# Side-chain replacements in a nanobody against a helix-turn-helix protein

The target was an HTH cro/C1-type domain-containing protein from Bacteroidota: MSKIKYNRIKTVLTEADKKNSDLAKYMKVHVITVSNWCTNTNQPSIQDLFKIAKFVNKDVRQLLVSTRPNDKSEN

The starting binder was a nanobody (VHH): QVQLQESGGGLVQPGGSLTLSCAASGYTSSIIDSGWFRQAPGKENEGVAAINLKSGSTTYADSVKGRFTISRDNAKDTVYLRMNSLKPEDTAIYYCASLARRRGSGGRILYWGQGTQVTVSS

Co-folded model of the target and the binder:
Amino acid sequence: MSKIKYNRIKTVLTEADKKNSDLAKYMKVHVITVSNWCTNTNQPSIQDLFKIAKFVNKDVRQLLVSTRPNDKSEN
Amino acid sequence: QVQLQESGGGLVQPGGSLTLSCAASGYTSSIIDSGWFRQAPGKENEGVAAINLKSGSTTYADSVKGRFTISRDNAKDTVYLRMNSLKPEDTAIYYCASLARRRGSGGRILYWGQGTQVTVSS
Repeated sequence: MSKIKYNRIKTVLTEADKKNSDLAKYMKVHVITVSNWCTNTNQPSIQDLFKIAKFVNKDVRQLLVSTRPNDKSEN
Repeated sequence: QVQLQESGGGLVQPGGSLTLSCAASGYTSSIIDSGWFRQAPGKENEGVAAINLKSGSTTYADSVKGRFTISRDNAKDTVYLRMNSLKPEDTAIYYCASLARRRGSGGRILYWGQGTQVTVSS
């Protein structure tokens, strides 16, 4: 069954030249947890998004699909 | 679905205090986590504080630990950020965000407010 894409975590890790294991070590979680985020099997919490955005040095808005009206960052 | 409205921003001198509020409306029962992010001029958006609405668990950026406190009033669908010992580097637009469960699936959507300006200068 295909999974709906709600986050861009795999994309931003690739852009930062980081592996799932690198993020897992940084966040002190199992690599399976990161894999599940990357495949959109699970979604991170806001607390997780804090750490992910810092790790990849990106605006947190680039990690998820935004629903803000008139937000142009995801076009 | 969910609308967020921030308030409480303003101009304050270094060492001062402000309390920001984020009132949620709409389908607020879907909200799982809420938090505050900020964006200073020319900088990337950064996380400030977050709270899980069910457990009460909190997280803070290292730069604000000990000075900022996030709290919630679930009966009013409102999240607060109490900011003490403010510094010029805290100057930013502060955004409330809420992560909500999407209808009909296991997915989640991040909703954002319009932002409220906090300026710390002498």

The site centred on the target's hydrophobic helix residues Ile46, Phe50 and Val60, bordered by Gln47, Arg61 and loops carrying Tyr6, Gln43 to Ser45, Leu64 and Thr67. The nanobody met it with all three CDR loops and with framework residues, including Phe37 and Trp112. Numbering is sequential along each chain and follows no antibody scheme.

All structures and binding outcomes here were computed, not measured.

## Mutant 1

Replacing alanine 97 with leucine in CDR3 gave a predicted gain in affinity. Ala97 had only grazed target Ile46, whereas Leu97 rested against target Phe50, probably filling space beside the hydrophobic patch. This mutant became the baseline.

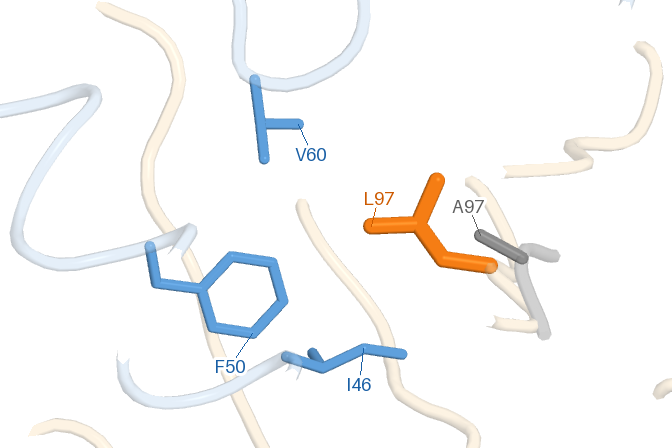
Alanine 97 to leucine, with the old side chain gray, the new one orange, and target Ile46, Phe50 and Val60 blue. In every panel, a dashed line is a polar contact in that particular model; only those that persist from model to model count as bonds in the text.

## Mutant 2

With leucine 99 changed to isoleucine in CDR3, modelled binding was impaired. The side chain kept target Ile46 but traded Ser45 for Leu49 and Leu64. Branching nearer the backbone may have suited the Ser45 edge less well, and Leu99 stayed.

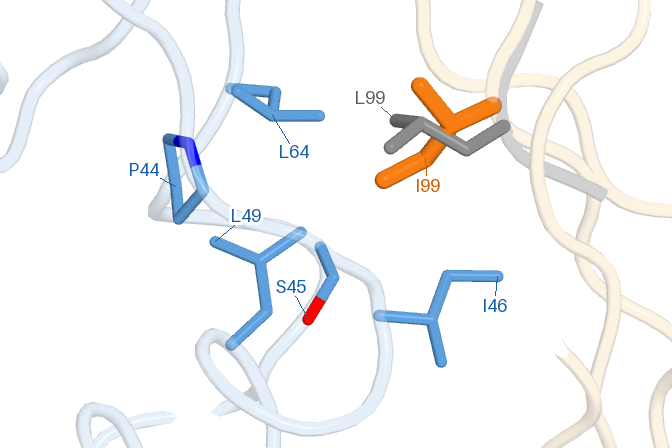
Leucine 99 to isoleucine, near target Ser45, Ile46, Leu49 and Leu64.

## Mutant 3

Given leucine 97 to alanine, arginine 102 to proline and arginine 108 to glycine, the model expected diminished binding. The nanobody shifted: Ala97 lost target Phe50, Pro102 made no lasting contact, and Gly108 only brushed target Gln43. Undoing the first replacement plausibly contributed, though the three effects were not separated.

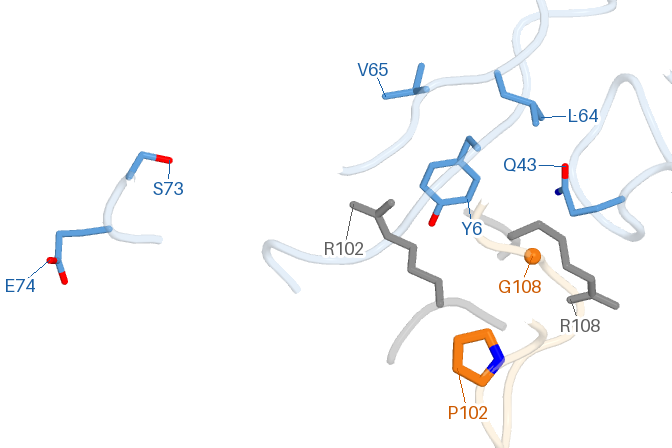
Arginine 108 to glycine and arginine 102 to proline, near target Tyr6, Gln43 and Val65.

## Mutant 4

Changing arginine 108 to phenylalanine moved predicted binding neither up nor down. Both side chains lay against target Gln43, suggesting that this contact did not need a positive charge. The baseline was kept.

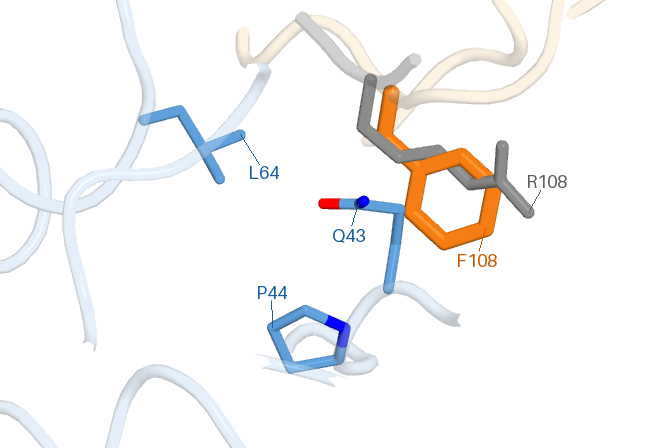
Arginine 108 to phenylalanine, near target Gln43, Pro44 and Leu64.

## Mutant 5

Combining glycine 35 to phenylalanine, threonine 59 to alanine and serine 105 to phenylalanine brought a large loss in predicted affinity. In the baseline, Gly35 had skimmed target Ile46, Thr59 had met target Gln47, and Ser105 had met target Tyr6. The mutant could not be placed reliably. A ring at position 35 may have crowded the interface, but any of the three could have been responsible.

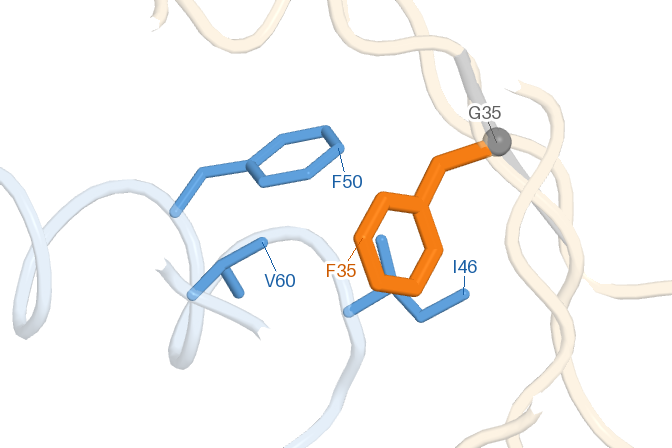
Glycine 35 to phenylalanine, overlaid on the baseline pose, near target Ile46, Phe50 and Val60.

## Mutant 6

With arginine 103 changed to histidine, computed binding was preserved. Arg103 had scarcely reached target Asn75, and His103 found no consistent partner, as might be expected at the fringe of an interface. The replacement was not adopted.

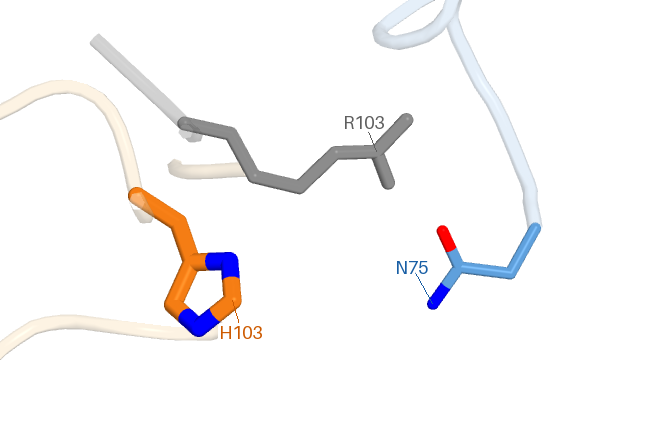
Arginine 103 to histidine, with target Asn75.

## Mutant 7

Given glycine 106 to serine, the model expected essentially unaltered binding. Either residue made only glancing contact with target Tyr6 and Gln43, so the added hydroxyl apparently offered little. Gly106 remained.

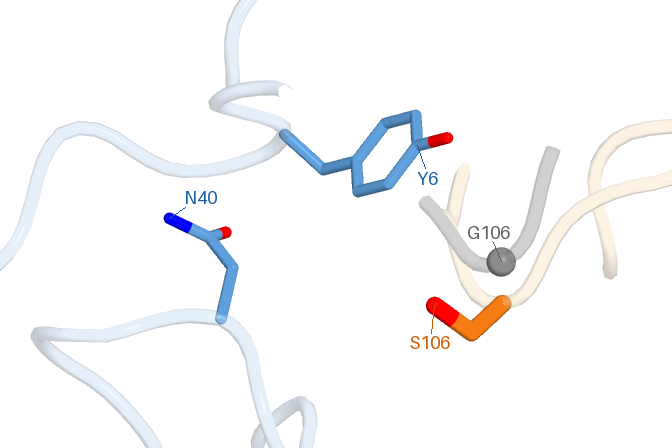
Glycine 106 to serine, near target Tyr6 and Asn40.

## Mutant 8

Changing leucine 97 to isoleucine left predicted binding about where it was. Ile97 still sat against target Phe50, suggesting that hydrophobic bulk mattered more here than exact branching. The baseline kept leucine.

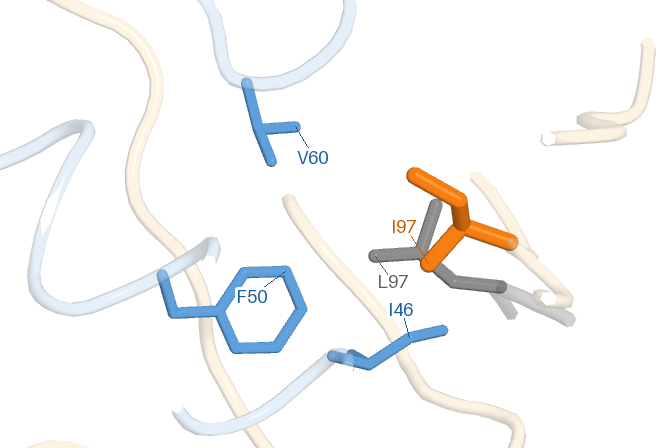
Leucine 97 to isoleucine, near target Ile46, Phe50 and Val60.

## Mutant 9

Replacing isoleucine 109 with leucine produced no real change in predicted affinity. Both isomers lightly touched target Leu64 and Thr67, and leucine added only a faint contact with target Ser66. It was not carried forward.

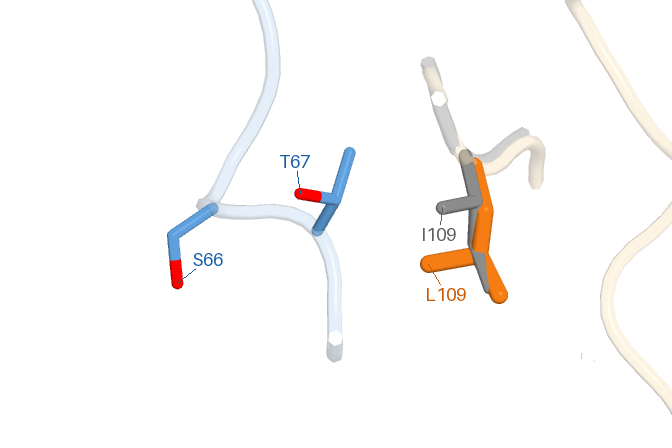
Isoleucine 109 to leucine, near target Ser66 and Thr67.

## Mutant 10

With serine 98 changed to glycine, modelled binding held steady. Both residues only skirted target Ile46, so the serine side chain seemed to contribute little to the interface. The baseline stood.

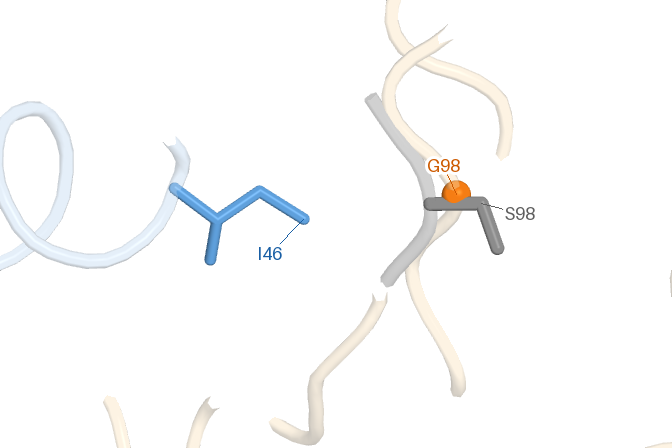
Serine 98 to glycine, near target Ile46.

## Mutant 11

Given leucine 97 to asparagine, the model expected greatly diminished binding and found no dependable arrangement of the complex. Asparagine is close to leucine in size, but its amide needs hydrogen-bond partners. Burying it where Leu97 had met target Phe50 would probably be costly.

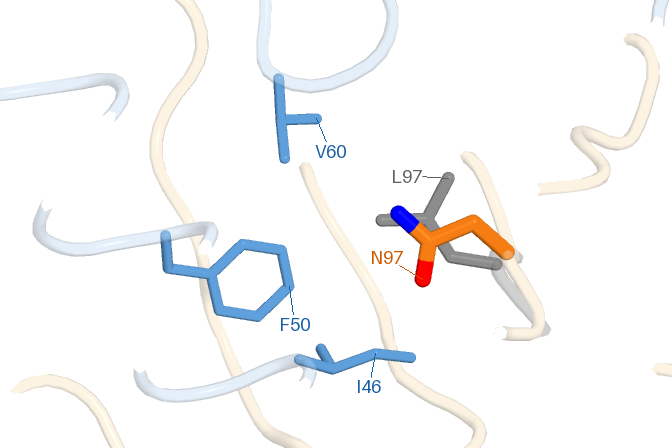
Leucine 97 to asparagine, overlaid on the baseline pose, near target Ile46, Phe50 and Val60.

## Mutant 12

Together, aspartate 33 to serine, leucine 99 to phenylalanine and arginine 108 to serine pushed predicted binding sharply downward. Asp33 had hydrogen-bonded to the backbone of target Ile46, while Leu99 had covered target Ser45 and Ile46, and Arg108 target Gln43. Disturbing these neighbouring contacts at once may have been too much, but no trustworthy structure emerged to show why.

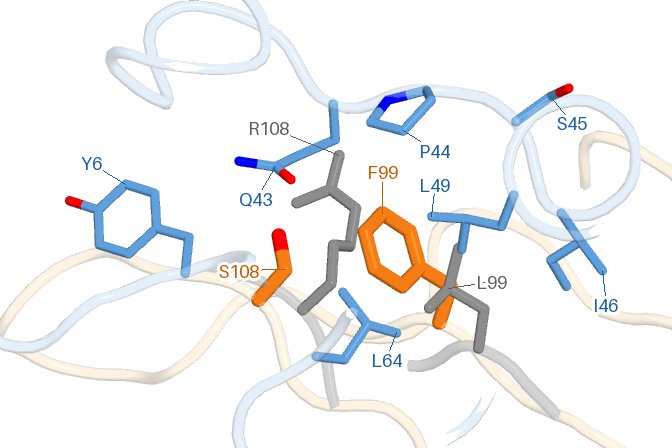
Leucine 99 to phenylalanine and arginine 108 to serine, near target Gln43, Ser45 and Ile46.

## Mutant 13

The mutant carrying aspartate 33 to asparagine, leucine 99 to isoleucine and glycine 107 to aspartate showed a large loss in computed affinity, and its placement was uncertain. Ile99 had already been unfavorable alone. Altering Asp33's hydrogen bond, or adding charge where Gly107 had brushed target Tyr6, may have deepened the loss.

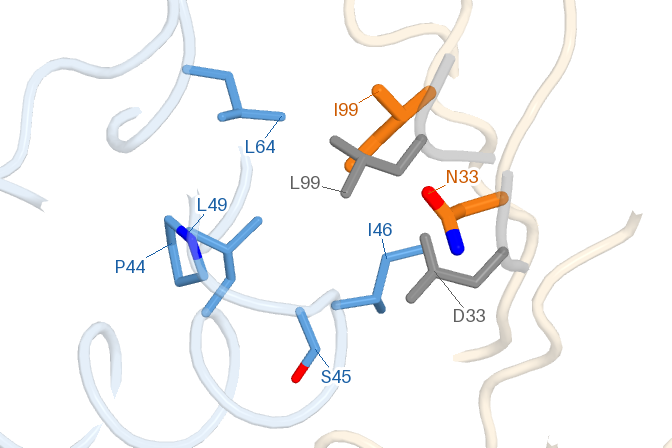
Leucine 99 to isoleucine and aspartate 33 to asparagine, near target Pro44, Ser45 and Ile46.

## Mutant 14

With leucine 99 to arginine, arginine 108 to alanine and leucine 110 to alanine, predicted binding was greatly improved. Arg99 kept the contacts with target Ser45 and Ile46, and also lay against target Pro44 and hydrogen-bonded to its backbone. Arginine can do both because it has a long aliphatic stem and a tip that donates hydrogen bonds.

Ala108 still met target Gln43, and position 110 moved from target Arg61 to Leu64. Elsewhere, binder Asn45 bonded to the backbone of target Val60, binder Tyr95 reached target Arg61, and binder Leu97 gained target Ile46. This mutant alone could not apportion the credit, and all three replacements entered the baseline.

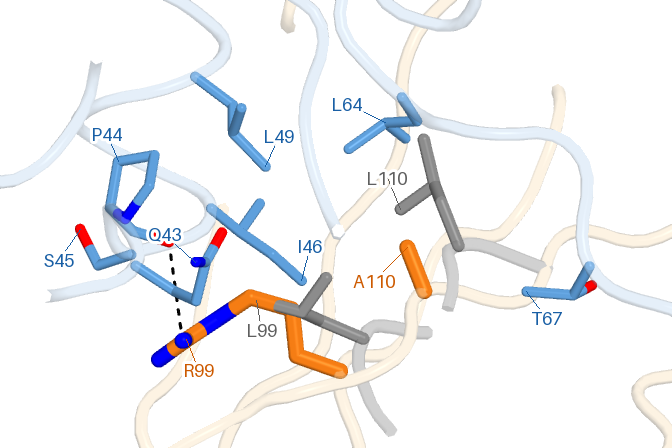
Leucine 99 to arginine and leucine 110 to alanine, near target Pro44, Ser45, Ile46 and Leu64.

## Mutant 15

Given threonine 59 to aspartate, serine 98 to tryptophan and arginine 99 to phenylalanine, the model expected much weaker binding. Asp59 still met target Gln47, and Trp98 made no persistent contact. Phe99 lay against target Ile46, Leu49 and Leu64, giving up Ser45 and the bond to Pro44, which probably explained part of the decline.

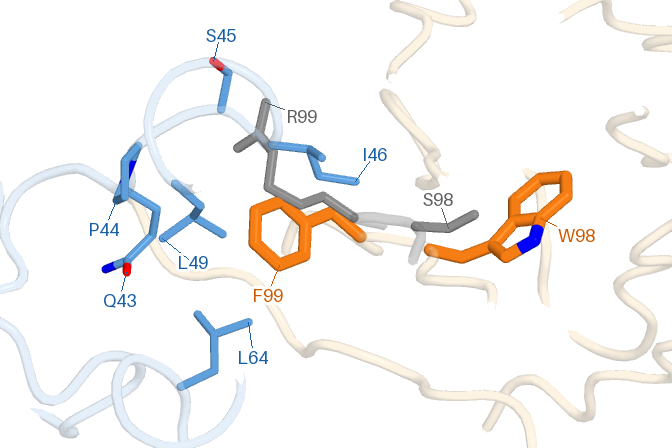
Arginine 99 to phenylalanine and serine 98 to tryptophan, near target Pro44, Ile46, Leu49 and Leu64.

## Mutant 16

Changing isoleucine 109 to histidine pushed predicted binding upward. Both residues sat against target Tyr6 and Thr67, so the contacts did not explain the gain, although a polar ring might suit those hydroxyl-bearing neighbours. His109 joined the baseline.

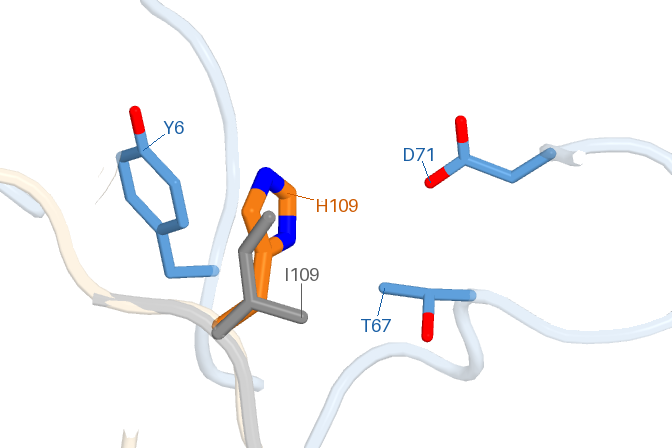
Isoleucine 109 to histidine, near target Tyr6, Thr67 and Asp71.

## Mutant 17

Returning arginine 99 to leucine caused a loss in predicted affinity. Leu99 touched target Ser45, Ile46 and Leu49, but its side chain could not hydrogen-bond to Pro44. This single reversal indicated that arginine itself had contributed to the gain in mutant 14.

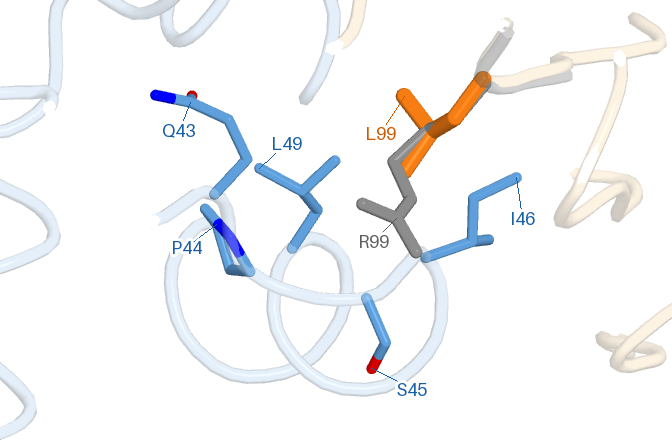
Arginine 99 to leucine, near target Pro44, Ser45, Ile46 and Leu49.

## Mutant 18

With arginine 99 changed to histidine, modelled binding was impaired. His99 retained only target Ile46. Histidine can donate a hydrogen bond, but it was probably too short to reach the backbone of target Pro44, and Arg99 stayed.

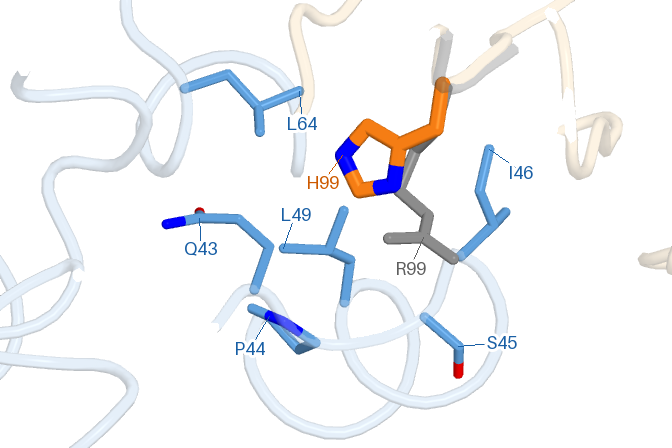
Arginine 99 to histidine, near target Pro44, Ser45 and Ile46.

## The resulting design

The best design was mutant 16, predicted to bind far better than the starting nanobody, with a confidently modelled interface. It carried alanine 97 to leucine, leucine 99 to arginine, arginine 108 to alanine, isoleucine 109 to histidine and leucine 110 to alanine, all in CDR3.

Its sequence was: QVQLQESGGGLVQPGGSLTLSCAASGYTSSIIDSGWFRQAPGKENEGVAAINLKSGSTTYADSVKGRFTISRDNAKDTVYLRMNSLKPEDTAIYYCLSRARRRGSGGAHAYWGQGTQVTVSS

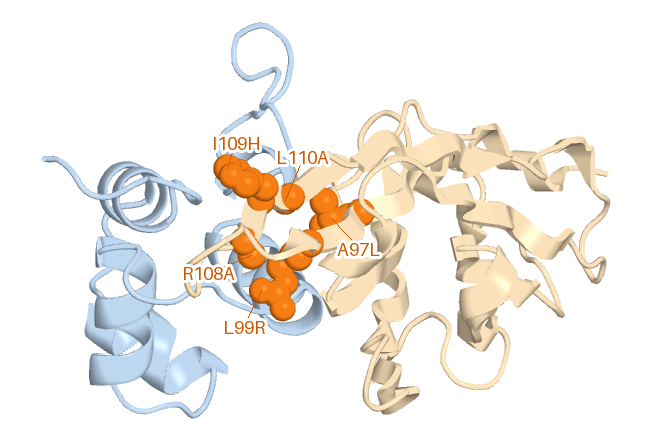
The final complex, with the target pale blue, the binder pale orange, and side chains that differ from the start as orange spheres.

## What this target wants from a binder

The predictions favored leucine or isoleucine at binder position 97, against target Phe50, and arginine at 99, lying along target Ser45 and Ile46 and bonding to the Pro44 backbone. They preferred histidine to isoleucine at 109, beside target Tyr6 and Thr67. Alanine sufficed at 108 and 110, though neither alanine was tested alone, and single replacements at 98, 103 and 106 made little difference.

Around these positions, the best design retained Asp33 on the backbone of target Ile46, and the framework aromatics Phe37, Tyr95 and Trp112 over the target's Phe50, Val60, Arg61 and Leu64 surface.

The predictions argued against a small or polar residue at 97, and against side chains at 99 that lack arginine's reach and hydrogen bonding. Bulk at 35 and replacement of Asp33 also warrant caution, although both were tested only alongside other changes.